Student: A histidine sits amid the helices of this site on a KTSC domain-containing protein from unclassified Candidatus Hydrogenedentes.

The target is: MKTTAMASLKRITSAQMEAEHQALLRAFVYDAEGNTLTLHIRYPYEVDLDTIQTPSDLLGQVHHLSMKAWMTNVHLHFFIQRVCEIKEWNIYR

The starting minibinder is: MSIYYFFQPNKRDVVLELALAILENSDNPDAKEAYKEASEAAEDLKGVFEEEMEKATSEEEQKLVVEIFKNGMDKIFKKIKKALKQ

Co-folded model of the target and the binder:
């Protein structure tokens, strides 16, 4: 498989990319019965997806999460991705 | 070293990118104007940040430039939130 040289940030192999993606998937646990997404970054942080009914609601939640000291840009971006996948939203296109 | 700050977007960049995407796809005329203004302000702020980070010679100067950038991004975000409430 090809090795991707990221633009000066870091160089990772396709095996490392897959491992990082799987780690993100494990850190974000969706419970369909409760419609909750639990973020296992520093400690379990539960988000009730019923409180996210519009993209504007998502923005409000993302802004709130961004203020948490334990939140990183990588996990915040993945939170958006997961919520849009679960909601079947196409906000970026 | 200072160049690496440009390649590591902070959490505010993630928030702003989402806000701009929502604003761009709104059918509200006020949102279209807000999108244009926010996009231009963000581009200008990033340009100033890149220039000031290159000129910064100490960790203290770099922290100041980062703080100014964060504050500027927060102001842009607040304008976007206001436009989305309409």
């Amino acid at each position: 498989m090809k090795t991707t040289a990221m633009a000066s940030l870091k160089r990772i192999t396709s095996a490392q990319m897959e491992a990082e993606h799987q780690a993100l998937l494990r850190a974000f646990v969706y419970d369909a019965e409760g419609n909750t997404l639990t973020l296992h970054i520093r400690y379990p942080y539960e988000v009730d997806l019923d409180t996210i009914q519009t993209p504007s609601d998502l923005l409000g939640q993302v802004h709130h999460l961004s203020m948490k000291a334990w939140m990183t840009n990588v996990h915040l971006h993945f939170f958006i991705q997961r919520v849009c996948e679960i909601k079947e939203w196409n906000i970026y296109r | 070293m200072s160049i690496y700050y440009f390649f590591q977007p902070n959490k505010r960049d993630v928030v702003l990118e989402l806000a701009l995407a929502i604003l761009e796809n709104s059918d509200n005329p006020d949102a279209k104007e807000a999108y244009k203004e926010a996009s231009e302000a963000a581009e200008d702020l990033k340009g100033v940040f890149e220039e000031e980070m290159e000129k910064a010679t100490s960790e203290e100067e770099q922290k100041l430039v980062v703080e100014i950038f964060k504050n500027g991004m927060d102001k842009i975000f607040k304008k976007i939130k206001k436009a989305l409430k309409q």

How do they meet?

Tutor: All structures and outcomes here are a model's predictions, plausible but not measured. That histidine, target His63, touches binder Val15 and Phe77. The binder's first helix sets Leu18 in a hydrophobic pocket and Lys11 against a target loop, while its third helix lies alongside.

Student: What does the first step, Phe7Tyr + Ala21Thr + Asn25Ser, do?

Tutor: Predicted affinity falls, so the start remains the template, the design we build on. The shorter Ser25 loses asparagine's hydrogen bond to the backbone of target Ile91, a possible cause. Binder Thr21 still touches target Tyr92, and position 7 still makes no lasting contact.

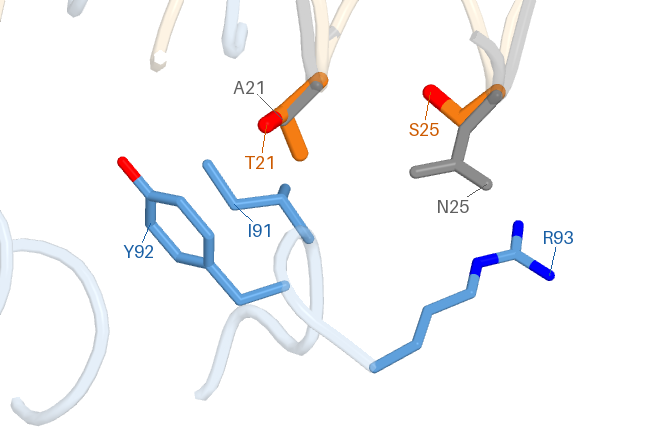
Ala21Thr + Asn25Ser, with old side chains gray, new ones orange, and target Ile91, Tyr92 and Arg93 blue. Each close-up shows one of several predicted models, with close polar atoms joined by dashes; the text follows the consensus of the predictions, so the two can differ.

Student: And Phe7Trp + Leu18Ile + Ala19Arg?

Tutor: Binding is much less likely, by the model, which cannot place this binder reliably. Previously, binder Leu18 sat among target Leu58, Leu59, Val62, Ile80, Ile91 and Tyr92, with binder Ala19 against target Leu59. Different branching or a bulky charge may suit that greasy surface poorly.

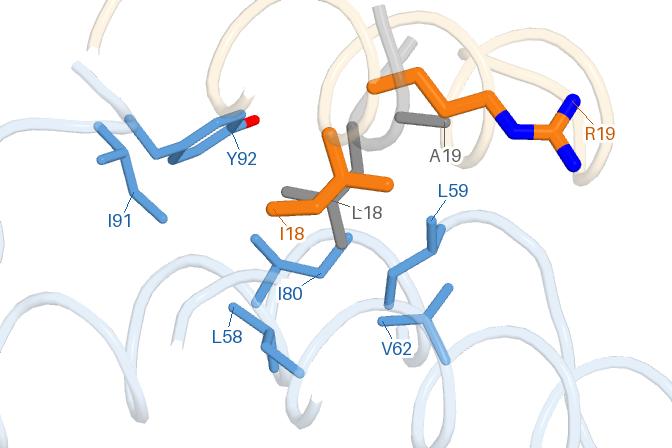
Leu18Ile + Ala19Arg near target Leu58, Leu59, Ile80 and Tyr92.

Student: What about Val14Ile + Leu18Phe + Phe77Tyr?

Tutor: This is predicted to bind better and becomes the template. Binder Phe18 keeps leucine's partners and also reaches target Cys84, suggesting a fuller pocket. Binder Ile14 stays on target Asn73 and Leu76, and binder Tyr77 on target Leu59 and His63. The binder also shifts, and no replacement can be credited alone.

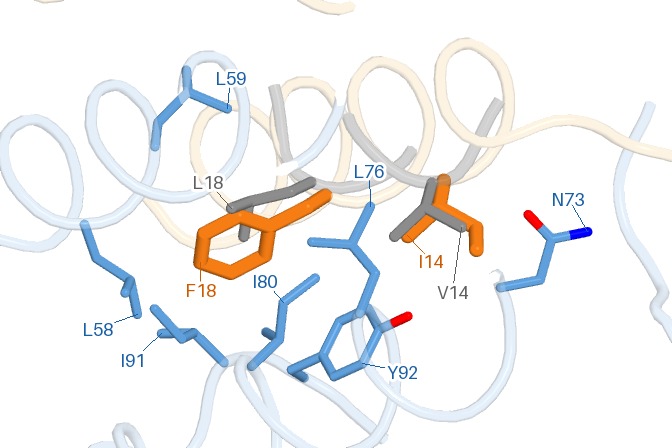
Leu18Phe + Val14Ile with target Leu59, Asn73, Leu76, Ile80 and Tyr92.

Student: How does Arg12Tyr + Glu17Asp fare?

Tutor: Predicted affinity rises, and both join the template. Binder Arg12 had no steady partner, whereas Tyr12 hydrogen-bonds to target His63 and lies against it and Met67, the likely gain. Binder Asp17 gives up a faint touch on target Tyr92. As the binder resettles, its Gln8 and Asn10 hydrogen-bond to target Asn73.

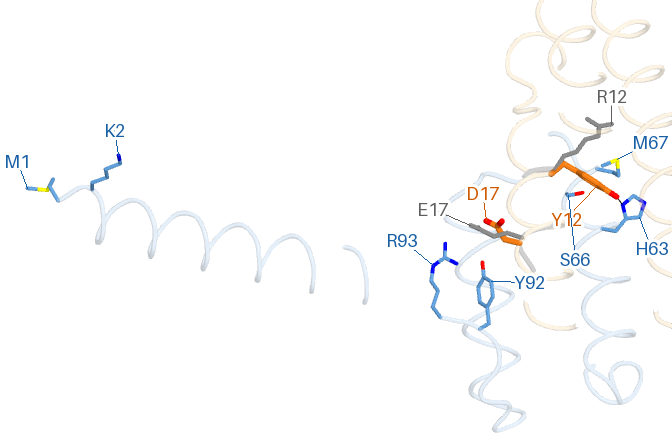
Arg12Tyr + Glu17Asp with target His63, Ser66, Met67 and Tyr92.

Student: What follows from Tyr77Asp + Leu84Met?

Tutor: It is expected to hurt badly and is dropped. Binder Tyr77 covered target Leu59, Gly60 and His63, while aspartate only grazes the histidine. A small charged group probably cannot replace that ring. Binder position 84 loses just a marginal contact with target Leu59.

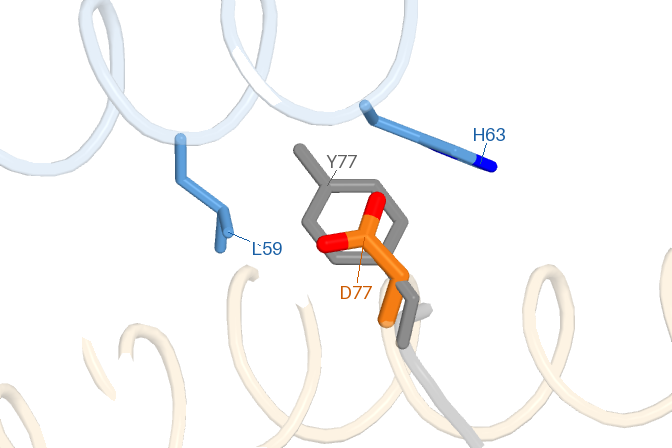
Tyr77Asp by target Leu59 and His63, with the old binder overlaid on the new pose.

Student: And Asn10Phe + Ile22Lys?

Tutor: Predicted affinity falls sharply, with no trustworthy bound arrangement, so the template stays. Binder Asn10 had hydrogen-bonded to target Asn73, and binder Ile22 rested on target Pro55 and Leu59. A phenyl ring cannot make that bond, and lysine brings charge to a nonpolar patch, so either could be responsible.

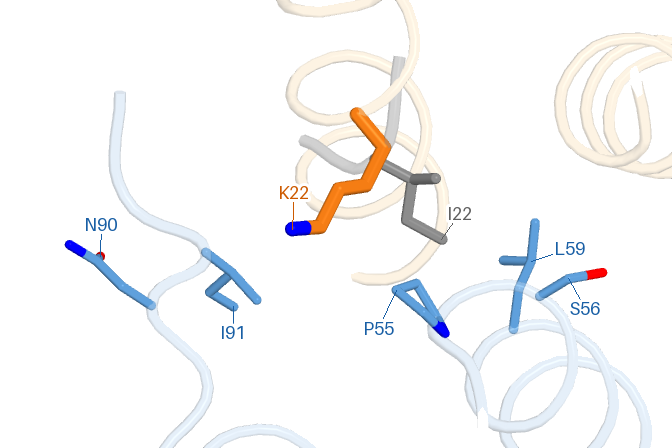
Ile22Lys near target Pro55, Ser56, Leu59 and Ile91.

Student: What does Gln8Ala + Lys70Glu do?

Tutor: The pair is predicted to bind worse and is set aside. Binder Ala8 still bonds to target Asn73, using its own backbone. However, binder Glu70 loses lysine's contact with target Met67, as does binder Tyr12, so uncovering that methionine may be the cost.

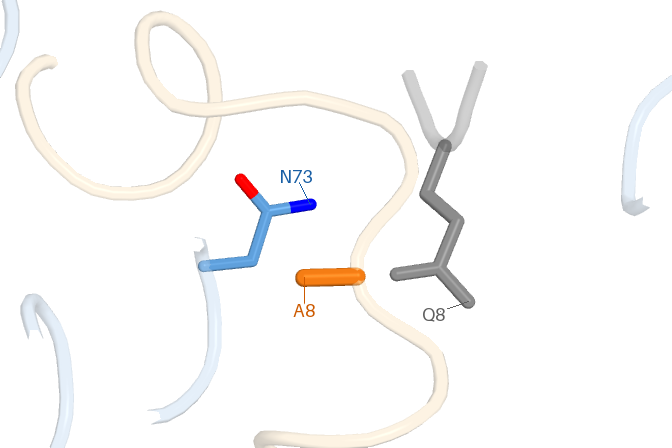
Gln8Ala beside target Asn73, with the old binder overlaid on the new pose.

Student: How about Ile22Leu + Asp74Leu?

Tutor: This step is expected to hurt greatly and is not kept. Binder Leu22 retains target Pro55 and Leu59 and adds Ile91. Binder Leu74, though, cannot form aspartate's hydrogen bond to target His63. That looks costly, although the reshaped position 22 may contribute.

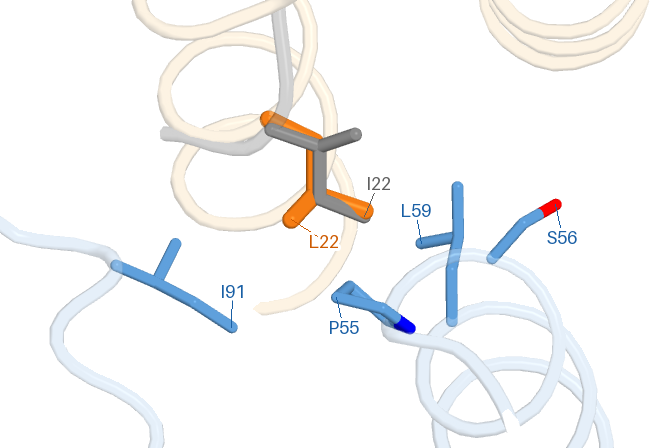
Ile22Leu with target Pro55, Leu59 and Ile91.

Student: And Tyr12Phe + Tyr77Leu?

Tutor: Binding is less likely, by the model, so both tyrosines stay. Without the hydroxyl, binder Phe12 keeps target Met67 but loses His63. Binder Leu77 keeps target Leu59 and His63 but loses Gly60. Both changes plausibly loosen the fit around the histidine.

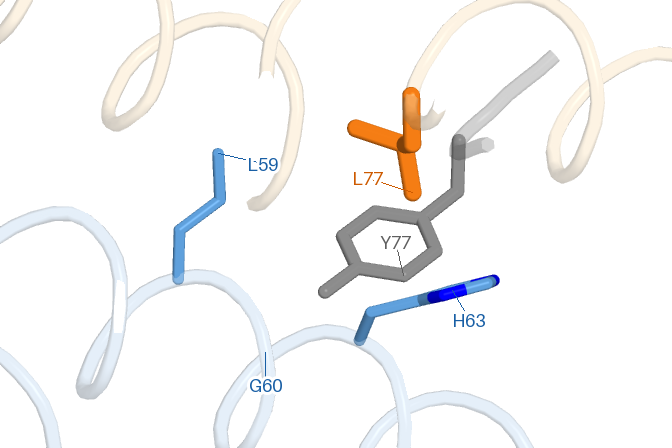
Tyr77Leu against target Leu59, Gly60 and His63.

Student: What happens with Phe18Ala + Lys70Phe?

Tutor: Predicted affinity falls steeply, and the template stands. Binder Ala18 scarcely reaches the pocket that phenylalanine filled, and binder Phe70 loses target Met67. New hydrogen bonds to target Ile91 and Ser56 do not compensate. The emptied pocket is the likeliest cause.

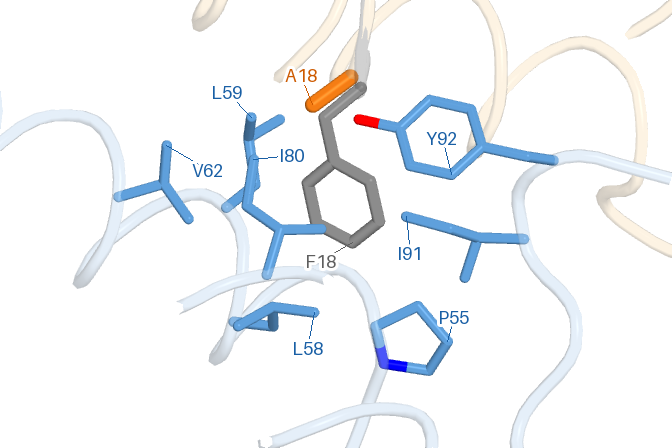
Phe18Ala among target Leu58, Leu59, Ile80, Ile91 and Tyr92.

Student: What of Lys70Arg + Asp74Glu + Ile80Asp?

Tutor: Together they are expected to hurt, and none is kept. Binder Glu74 preserves the bond to target His63, but binder Arg70 and Tyr12 both come away from target Met67. Binder Asp80 loses a light touch on target Leu59. Keeping the charges at 70 and 74 does not ensure the same packing.

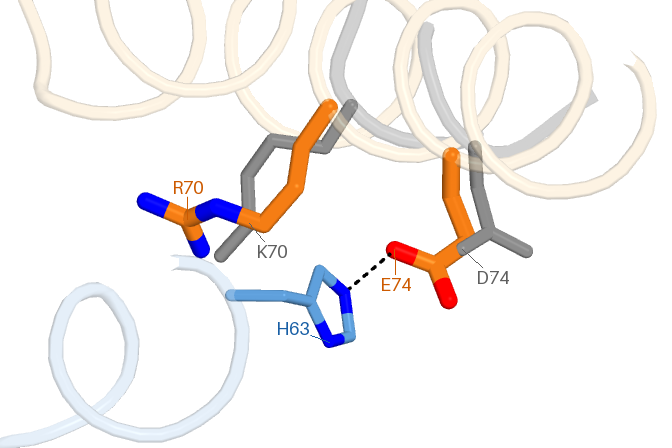
Asp74Glu + Lys70Arg near target His63, with the old binder overlaid on the new pose.

Student: And Ile22Leu + Tyr77Asp?

Tutor: This is predicted to bind far worse and is discarded. Binder Leu22 again adds target Ile91, but binder Asp77 loses target Leu59 and Gly60, and binder Asp74 loses its bond to target His63. Each replacement has appeared in another large setback, though the contacts point more toward the missing ring.

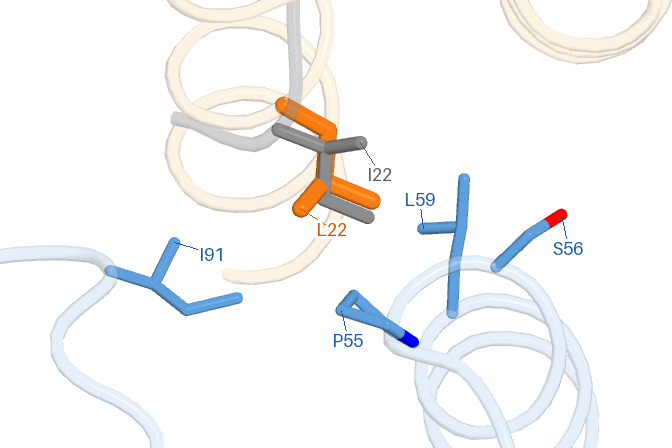
Ile22Leu beside target Pro55, Ser56, Leu59 and Ile91.

Student: How does Lys11Asn + Ala21Ser fare?

Tutor: It is expected to help and becomes the template. Binder Lys11 hydrogen-bonded to the backbone of target Ser66, Lys68 and Met71. Asparagine bonds to the backbone of target Met71 and Asn73, and to the latter's side chain, so a compact amide seems to suit this loop. Binder Ser21 only brushes the target, while binder Phe7 and Met73 gain contact with target Met67.

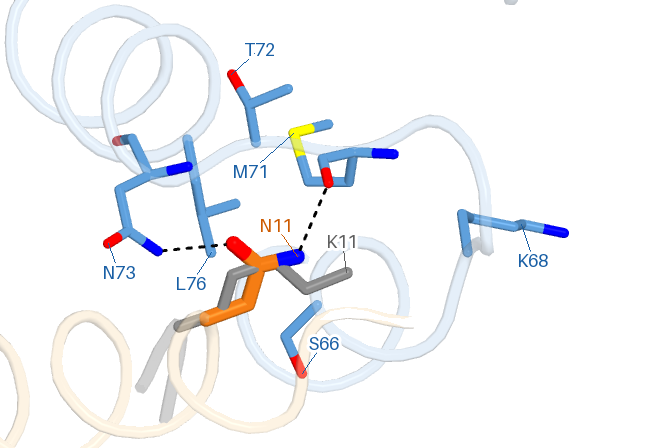
Lys11Asn with target Ser66, Lys68, Met71, Thr72 and Asn73.

Student: What about Asn10Asp + Lys70Val?

Tutor: Predicted affinity falls, so neither carries forward. Binder Val70 still touches target Met67, but binder position 10 loses its backbone hydrogen bond to target Asn73. Aspartate has the same backbone, so the contacts explain this only partly.

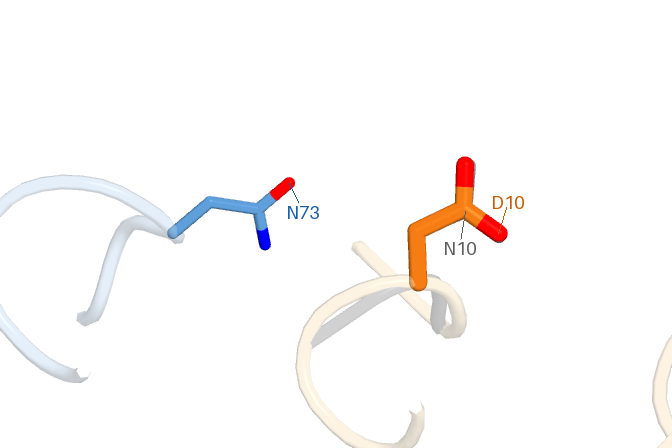
Asn10Asp beside target Asn73.

Student: And Asn11Glu + Tyr12Thr?

Tutor: By the model, this is far less likely to bind, and the template holds. Binder Glu11 still lies along the target loop and hydrogen-bonds there. Binder Thr12, however, loses target His63 and hardly reaches Met67. Threonine is probably too short, though the added charge at 11 may also matter.

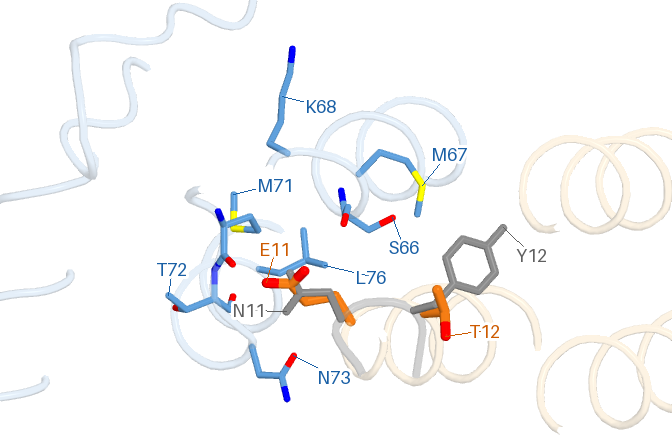
Asn11Glu + Tyr12Thr with target Ser66, Met67, Met71 and Asn73.

Student: What does Ile14Ala + Met73Trp + Ile80Phe do?

Tutor: It is predicted to bind worse and is left out. Binder Trp73 hydrogen-bonds to target His63 while binder Tyr12 loses that residue, suggesting the rings compete. Binder Ala14 keeps target Leu76 but trades Asn73 for His77, and binder Phe80 merely skims target Leu59, as isoleucine did.

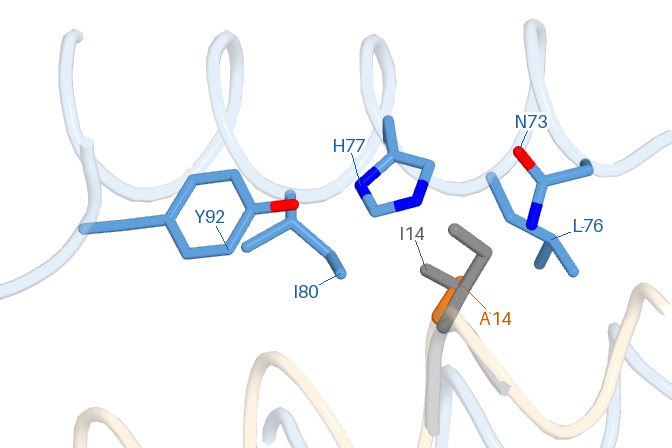
Ile14Ala near target Asn73, Leu76 and His77.

Student: Which design comes out best?

Tutor: The one carrying Lys11Asn + Arg12Tyr + Val14Ile + Glu17Asp + Leu18Phe + Ala21Ser + Phe77Tyr. It is predicted to bind far better than the start, with a confidently modelled interface.

Its sequence is: MSIYYFFQPNNYDIVLDFALSILENSDNPDAKEAYKEASEAAEDLKGVFEEEMEKATSEEEQKLVVEIFKNGMDKIYKKIKKALKQ

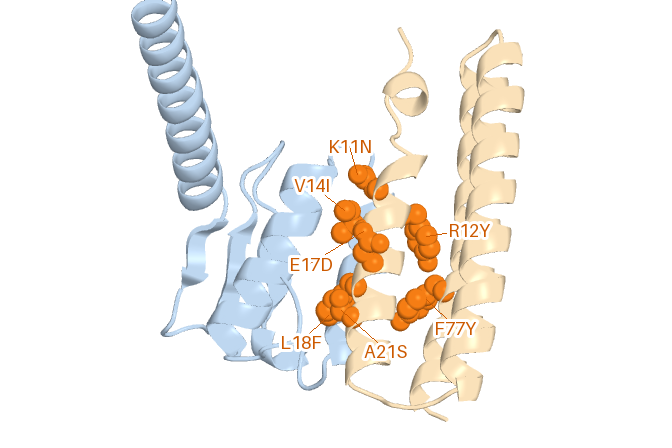
The final complex, with the target pale blue, the binder pale orange, and side chains changed from the start as orange spheres.

Student: So what does this target want from a binder?

Tutor: Replacements always came in groups, so individual preferences are inferences. The predictions favor a large hydrophobic side chain, such as phenylalanine, at binder position 18 to fill the pocket, with binder Ile22 and Ile14 on either side. Around target His63, they favor packing combined with hydrogen bonds, supplied by binder Tyr12, Tyr77 and Asp74. Binder Tyr12, Lys70 and Met73 cover target Met67, and neutral amides at binder positions 10 and 11 suit the region around target Asn73.

They disfavor shrinking binder positions 12, 18 or 77, placing charge at 22 or 77 against target Leu59, and removing or crowding out the hydrogen-bond partners of target His63.